A nanobody against ribosomal protein uL22

This site asks a binder to cover small hydrophobic side chains while satisfying the glutamines, basic residues and exposed backbone around them. It spans helices and loops of large ribosomal subunit protein uL22 from Verrucomicrobiota, and the binder is a nanobody. All structures and binding outcomes here come from computational prediction, not measurement.

Target sequence: MQTFAIMKNVPMSPQKMREVVRQIQGLPALQAQAVLKVVSRKSARFVAKTLDSAIANAEHNNKVKPETLLVKEAVAGAAASLRRFTPKARGSAGPIIKRRCHIKITVSDEMN

Starting nanobody: EVQLVESGGGLVQAGGSLRLSCVASGIILEGRILAWYRQPPGNERDWVATIDEEKVVYADSVKGRFTVSRDNAKNTLYLQMNSLEPEDTATYYCWDNELRIWGQGTLVTVSS

The two are predicted to dock like this:
Amino acid sequence: MQTFAIMKNVPMSPQKMREVVRQIQGLPALQAQAVLKVVSRKSARFVAKTLDSAIANAEHNNKVKPETLLVKEAVAGAAASLRRFTPKARGSAGPIIKRRCHIKITVSDEMN
Amino acid sequence: EVQLVESGGGLVQAGGSLRLSCVASGIILEGRILAWYRQPPGNERDWVATIDEEKVVYADSVKGRFTVSRDNAKNTLYLQMNSLEPEDTATYYCWDNELRIWGQGTLVTVSS
Repeated sequence: MQTFAIMKNVPMSPQKMREVVRQIQGLPALQAQAVLKVVSRKSARFVAKTLDSAIANAEHNNKVKPETLLVKEAVAGAAASLRRFTPKARGSAGPIIKRRCHIKITVSDEMN
Repeated sequence: EVQLVESGGGLVQAGGSLRLSCVASGIILEGRILAWYRQPPGNERDWVATIDEEKVVYADSVKGRFTVSRDNAKNTLYLQMNSLEPEDTATYYCWDNELRIWGQGTLVTVSS
């Protein structure tokens, strides 16, 4: 059985988010929660919320106990970028690109 | 070859203190996410604490009684256990999150 959660349009670059989701890939879900609590980066808070949602979905929809769940997949992908221009002088602005990402976390009670 | 070797376990009276060590070879522990786990006799492995460079998160059952630290010069992770209770009886394991490895464990027995 597999259950997932997605958080869309998170205001973090996909690269920075991948650094965090890599740390929880393949772990028991409860261990993954502990890892996310020690990571100081703001991106860890978004990942933790998404993981909690995936666990809650598995509990609610399939009556699966959280202690039996493994993080089968934890991925971050690019989302639409938010472009911003910083005024620097009259009639002149340089582009500032604020990257965004989607987070998908899949939990399963069956893991090879 | 990478190894984690736990030591310092033994028999201790309730209310006593014990310090466990985890010495690593083949890797440098500095900057890594590390953890302590324990497995009570006949039960599943339980999370105790997780540490990164600057932050430690503890399980509620040990908070205030256990302290994790590391000595990067000695490539060693420590678990200081105070106010020990019989429920703390377990084999204690050191864990490296990136390599996903355990040591062989060190047995702690707390008698009343």

Residues are numbered sequentially along each chain, without an antibody numbering scheme.

Round 1 combines Asp52Asn in CDR2 with Arg100Tyr in CDR3. Asp52 rests on target Val38, while Arg100 hydrogen bonds to the backbone of target Gln23 and Gln25 and lies against Leu27. Against the starting design, the variant is predicted to bind more weakly. It has no reliable pose. Tyrosine cannot reproduce arginine's array of hydrogen bond donors, though either mutation could be responsible.

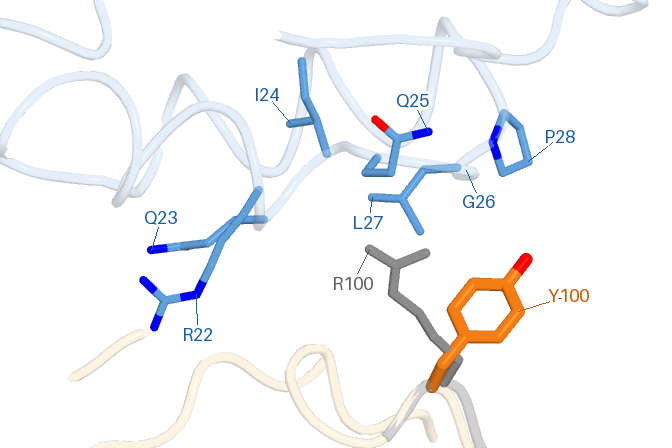
Arg100Tyr near target Gln23, Gln25 and Leu27, with the old side chain gray, the new one orange and target residues blue. Only one of the repeated predictions is pictured each time, with dashes for its possible hydrogen bonds; the text goes by what most predictions agree on, which may be fewer bonds.

Round 2 tries Ile33Leu, Lys55Glu and Arg100Glu. Ile33 in CDR1 touches target Gln23. Lys55 in CDR2 hydrogen bonds to the backbone of target Lys37 and leans on Val38, near the like charge of Arg45. Our calculations indicate that the trio disfavors complex formation. The placement is uncertain. Glutamate could relieve that repulsion, but neither new glutamate can donate to a backbone carbonyl.

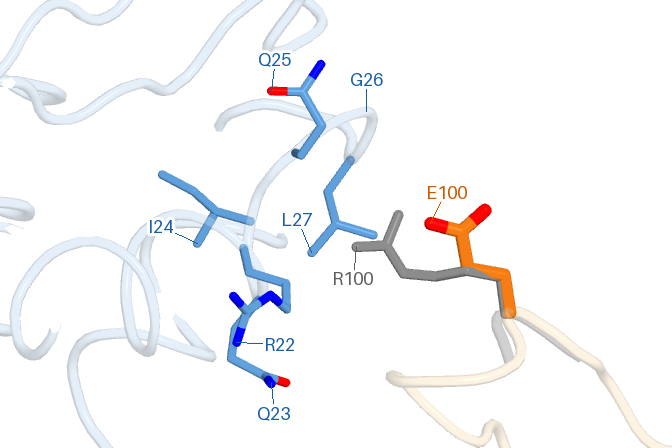
Arg100Glu, overlaid on the earlier pose, near target Gln23, Gln25 and Leu27.

Round 3 makes Lys55Trp alone, replacing the side chain that reaches the backbone of target Lys37. In the prediction, it appears to compromise binding. No dependable pose emerges, but a rigid indole probably cannot follow lysine's path across target Val38 to that hydrogen bond.

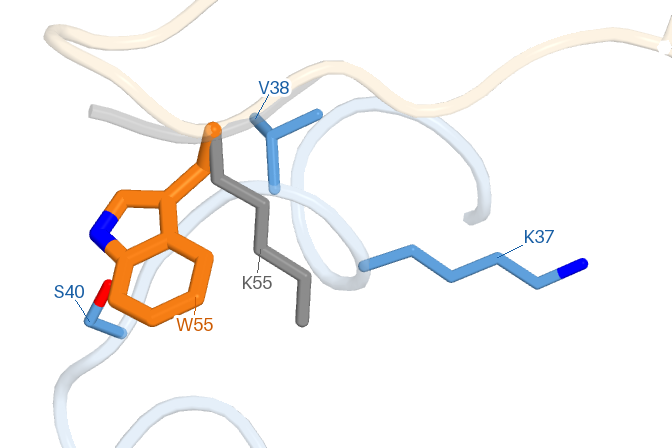
Lys55Trp, overlaid on the earlier pose, beside target Lys37 and Val38.

Round 4 tests Thr50Asp at a CDR2 position that sits against target Val38. The model says it weakens the interface. The complex is poorly defined, plausibly because a carboxylate is costly to bury against valine.

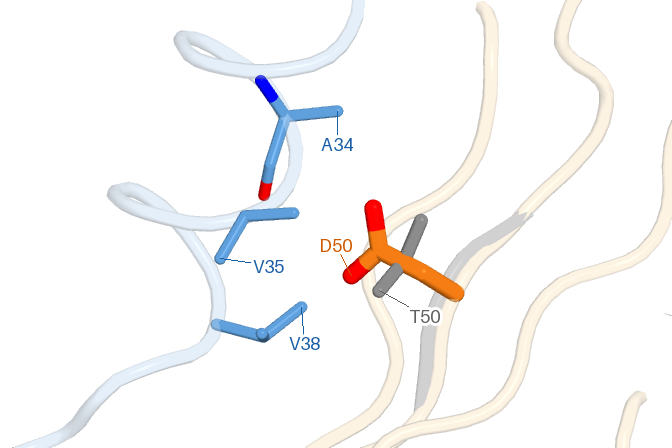
Thr50Asp, overlaid on the earlier pose, facing target Ala34, Val35 and Val38.

Round 5 brings together Ile33Val, Trp95Leu and Asn97Tyr. Ile33 touches target Gln23, Trp95 in CDR3 grazes target Leu27 and Gln31, and Asn97 hydrogen bonds to both the backbone and side chain of target Gln23. Compared with the best design so far, the variant is expected to bind more weakly. Its position is unresolved, and losing the paired hydrogen bonds is one possible cause.

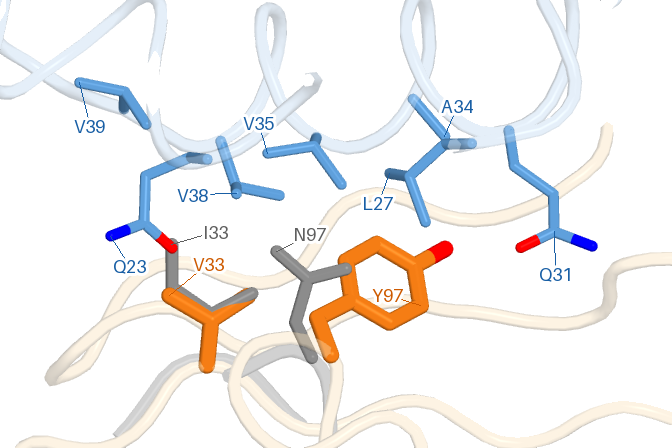
Asn97Tyr and Ile33Val, overlaid on the earlier pose, near target Gln23, Leu27 and Val35.

Round 6 changes only that partner of target Gln23, with Asn97Asp. Our calculations indicate that this disfavors complex formation, and they settle on no clear pose. Aspartate keeps the shape but exchanges a donor for a negative charge, which suggests that the neutral amide matters.

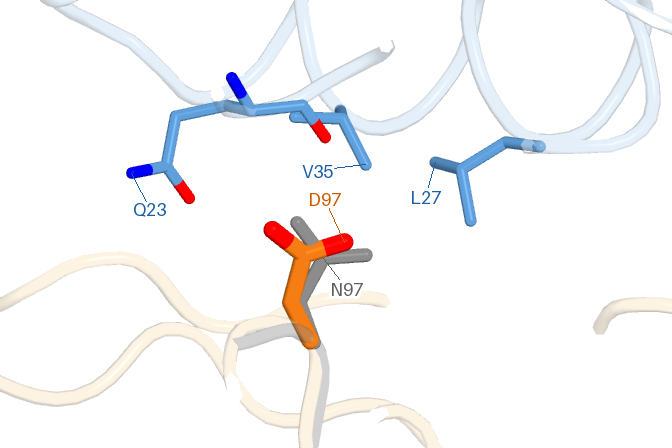
Asn97Asp, overlaid on the earlier pose, beside target Gln23.

Round 7 makes Lys55Leu, Asn97Ser and Arg100Lys, altering the binder's links to the backbone of target Lys37, Gln23 and Gln25. Together they appear to reduce predicted binding. No trustworthy pose results. Leucine has no side-chain donor, serine is shorter and lysine offers fewer donors than arginine, so any of them might contribute.

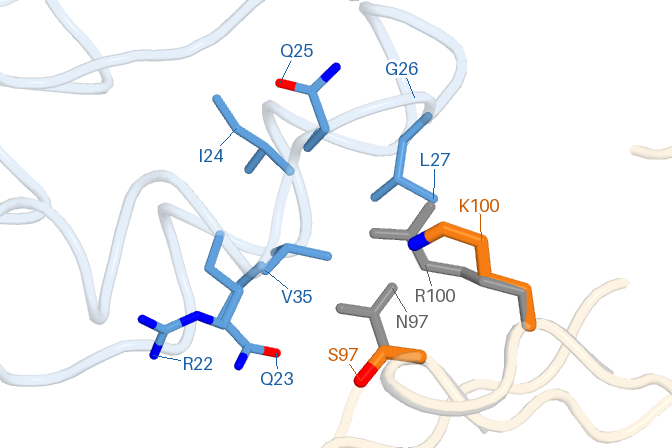
Arg100Lys and Asn97Ser, overlaid on the earlier pose, near target Gln23, Gln25 and Leu27.

Round 8 isolates Ile33Val, trimming one carbon from the residue touching target Gln23. The model says this weakens the interface. With the docking uncertain, we can only infer that isoleucine fills the space better.

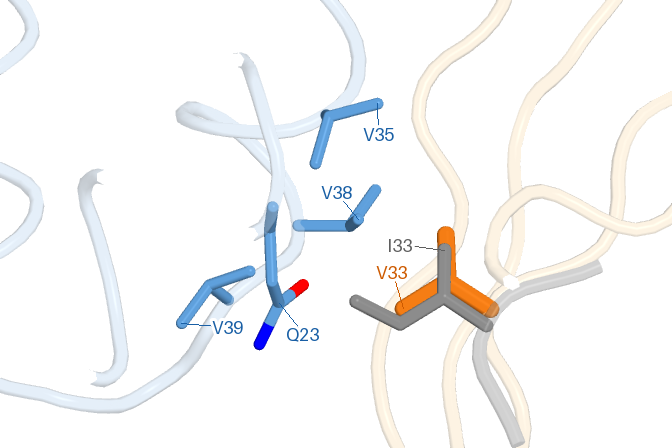
Ile33Val near target Gln23, Val35 and Val38.

Round 9 combines Ile33Leu, Thr50Ile and Ile51Pro. Ile33 meets target Gln23, Thr50 contacts target Val38, and Ile51 only brushes that valine. The variant is predicted to bind more weakly than the best design so far, which is still the starting one. It lacks a credible pose. Proline may distort the strand leading into CDR2, but its effect cannot be separated from the other two.

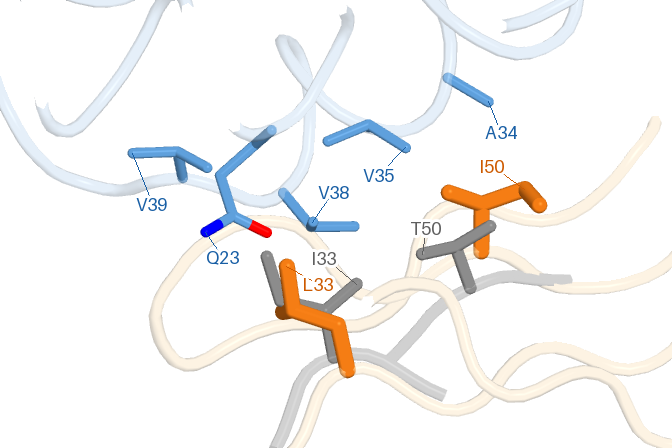
Ile33Leu and Thr50Ile, overlaid on the earlier pose, near target Gln23, Val35 and Val38.

Round 10 changes CDR2 with Asp52Tyr, Val56Ala and Val57Ala. Asp52 touches target Val38, Val56 has no consistent contact, and Val57 lies on target Lys37 and Val38. Our calculations indicate that the set favors complex formation, and all three carry forward. Tyr52 covers target Val38 and Val39, while Ala56 grazes Val38 and Ala57 grazes Ala34 and Val38. Removing a carboxylate from the valines may help, though no mutation can be credited alone.

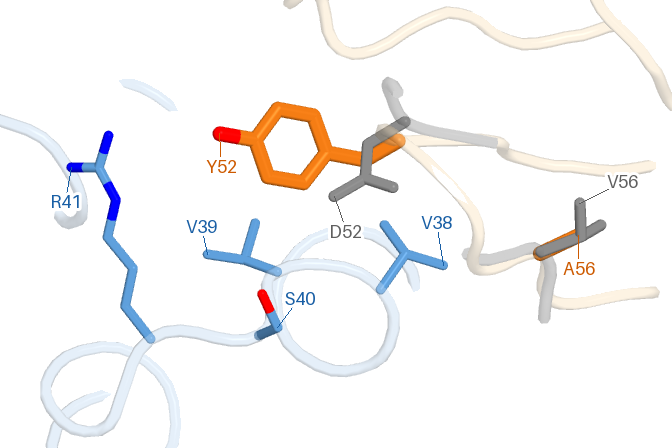
Asp52Tyr and Val56Ala near target Val38, Val39 and Arg41.

Round 11 tries Tyr52Thr, removing the ring that covers target Val38 and Val39. In the prediction, this appears to compromise binding severely. There is no reliable pose, and short, branched threonine may lack the reach this position needs.

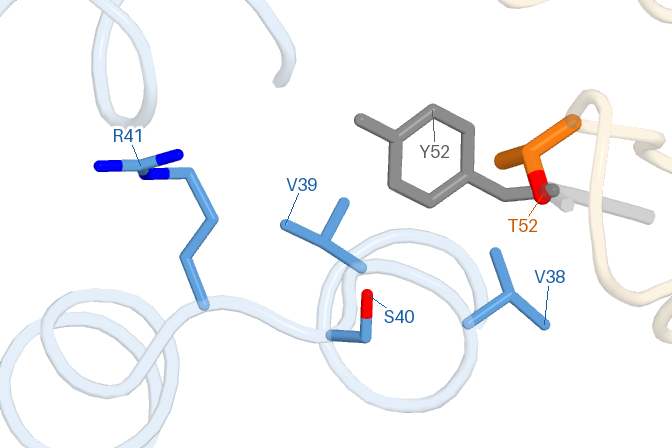
Tyr52Thr near target Val38 and Val39.

Round 12 pairs Ile33His with Tyr52Met. Ile33 now touches target Val35 as well as Gln23, and Tyr52 spans target Val38 and Val39. The model says the pair greatly weakens the interface, leaving the placement in doubt. A polar ring may suit Val35 poorly, but methionine could also be the cause.

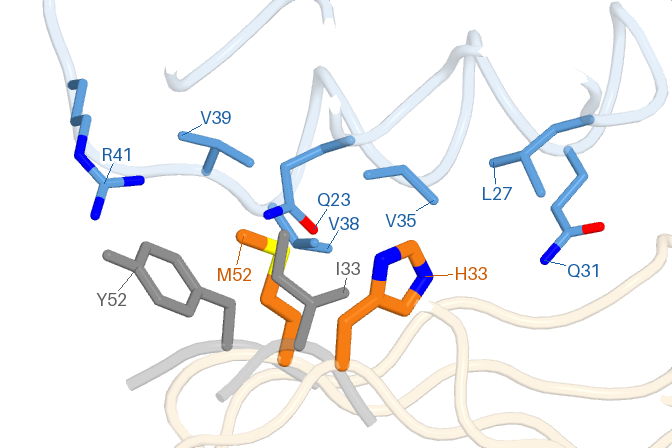
Tyr52Met and Ile33His near target Gln23, Val35, Val38 and Val39.

Round 13 makes Tyr52Phe and Arg100Glu. Tyr52 sits on the same two valines, and Arg100 now bonds to the backbone of target Arg22 as well as Gln23 and Gln25. Against the best design so far, the variant is predicted to bind far more weakly. No convincing complex forms. Losing arginine's donors seems the likelier cause, although the missing tyrosine hydroxyl is not tested separately.

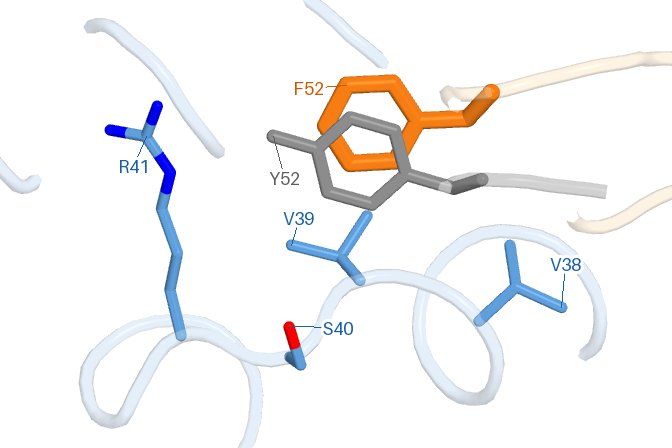
Tyr52Phe near target Val38, Val39 and Arg41.

Round 14 tests Tyr52Lys, putting a flexible chain in place of the ring on target Val38 and Val39. Our calculations indicate that it favors complex formation, and it is kept. Lys52 rests on Val38 alone, so added contact does not explain the gain. Its hydrocarbon stem may lie along the valine while the amine stays in water.

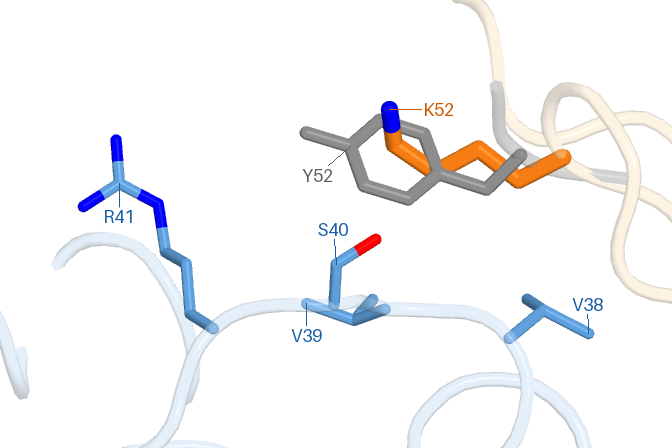
Tyr52Lys near target Val38, Val39 and Arg41.

Round 15 makes Ala35Gly in CDR1, where the methyl group just reaches target Gln31. It appears to boost predicted binding and carries forward. Gly35 makes no lasting contact, so any benefit is probably indirect, perhaps extra room for neighboring side chains.

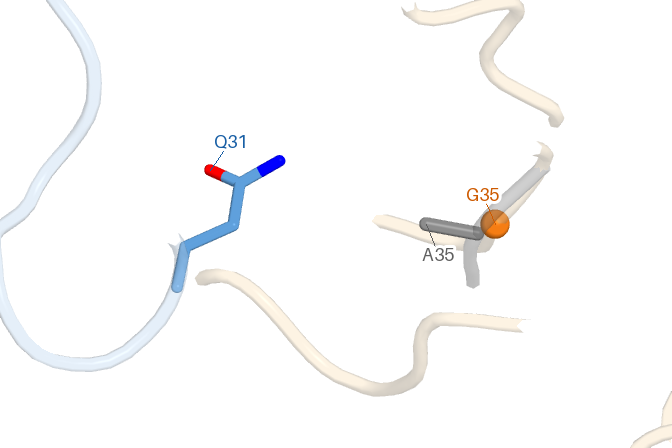
Ala35Gly near target Gln31.

Round 16 combines Glu54Asp with Ala57Val, restoring the original valine. Glu54 has no regular target contact, and Ala57 now rests on target Ala34. The model says the pair strengthens the interface, and both are kept. Asp54 likewise makes no steady contact, while Val57 touches target Ala34 and Lys37. Binder Ile33 leaves target Gln23, and Lys52 gives up a contact it had picked up with target Val39. Fuller packing by valine is a plausible reason, but it is not isolated.

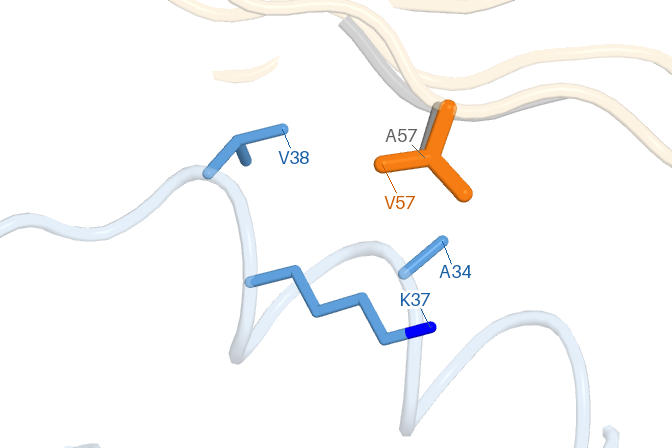
Ala57Val facing target Ala34, Lys37 and Val38.

Round 17 tries Lys55Tyr, Val57Met and Asn97Met. Lys55 bonds to the backbone of target Lys37, Val57 lies on target Ala34 and Lys37, and Asn97 bonds to target Gln23. The variant is expected to bind far more weakly than the best design so far. Its pose is undetermined, and disturbing hydrogen bonds at two separate spots is a likely cause.

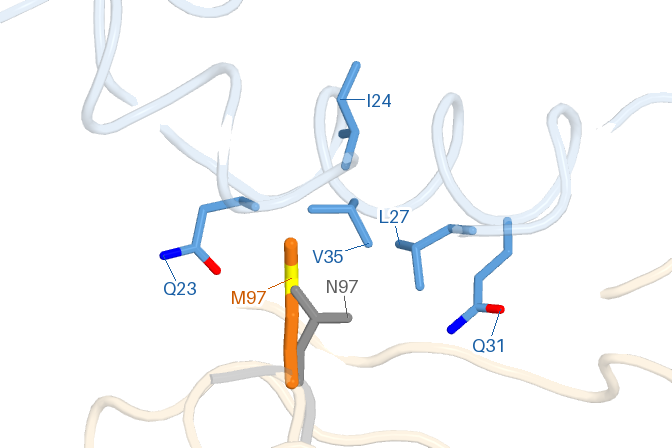
Asn97Met, overlaid on the earlier pose, near target Gln23 and Leu27.

Round 18 makes Lys52Tyr, returning the ring to the spot where lysine touches target Val38. Our calculations indicate that this strongly disfavors complex formation. Tyr52 contacts target Val38 and Val39 and hydrogen bonds to Arg41, while Ile33 regains target Gln23 and Val57 regains Val38. However, framework Trp47 loses target Leu30 and Gln31, and Thr50 loses target Ala34. The ring seems to shift the binder, buying local contacts at the expense of packing on the helix.

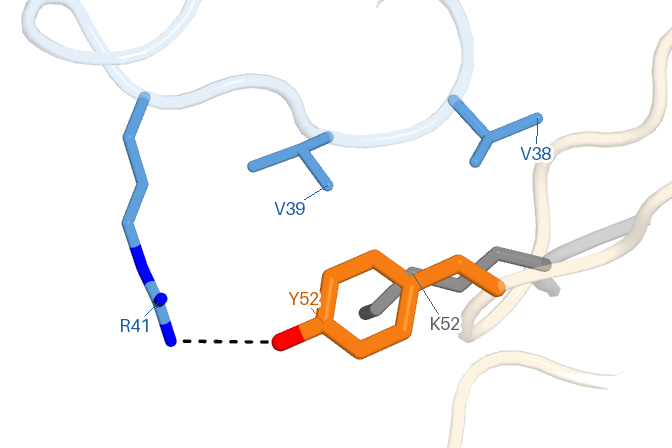
Lys52Tyr near target Val38, Val39 and Arg41.

Round 19 tests Lys52His, placing a smaller ring where lysine meets target Val38. In the prediction, it appears to compromise binding severely. His52 rests on Val38 and hydrogen bonds to its backbone, and Ile33 and Val57 make the same gains as with tyrosine. Trp47 again loses target Leu30 and Thr50 loses target Ala34, suggesting a similar shift.

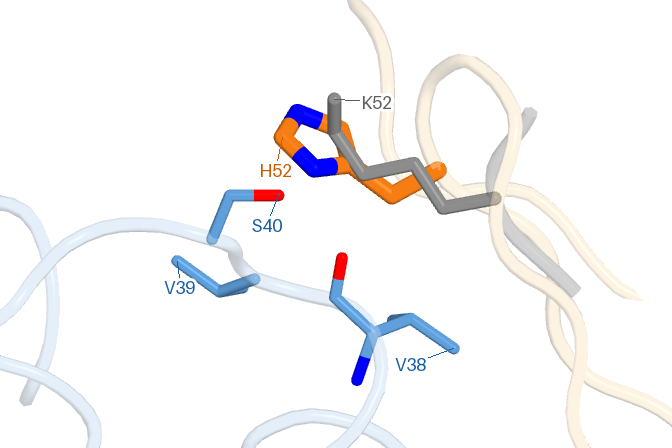
Lys52His near target Val38 and Val39.

The best design overall comes from round 16 and carries Ala35Gly, Asp52Lys, Glu54Asp and Val56Ala. It is predicted to bind far better than the start, with a confidently modelled interface.

Final nanobody: EVQLVESGGGLVQAGGSLRLSCVASGIILEGRILGWYRQPPGNERDWVATIKEDKAVYADSVKGRFTVSRDNAKNTLYLQMNSLEPEDTATYYCWDNELRIWGQGTLVTVSS

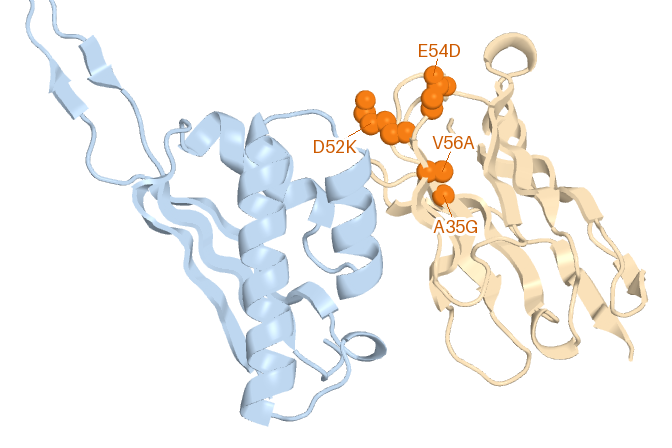
The final complex, with the target pale blue, the binder pale orange and side chains that differ from the start as orange spheres.

The predictions favor a binder that packs along the target's helix and hydrogen bonds to the backbone at both ends of the site. At one end, Arg100 reaches the backbone of target Arg22, Gln23 and Gln25, and the neutral amide of Asn97 pairs with target Gln23. At the other, Lys55 reaches the backbone of target Lys37. Every variant replacing one of these three fares worse, although Arg100 is never changed alone.

Between them, binder Trp47 covers target Leu30, Gln31 and Ala34, and binder Tyr37 hydrogen bonds to target Gln31, though neither is varied. Compact, uncharged Ile33, Thr50 and Val57 pack against target Ala34, Val35 and Lys37. The predictions prefer glycine at binder position 35 and flexible lysine at 52, beside target Val38. They argue against acids at 50 or 97, valine at 33, tryptophan at 55, and threonine at 52, as well as rings at 52 that gain contacts nearby while Trp47 and Thr50 lose theirs.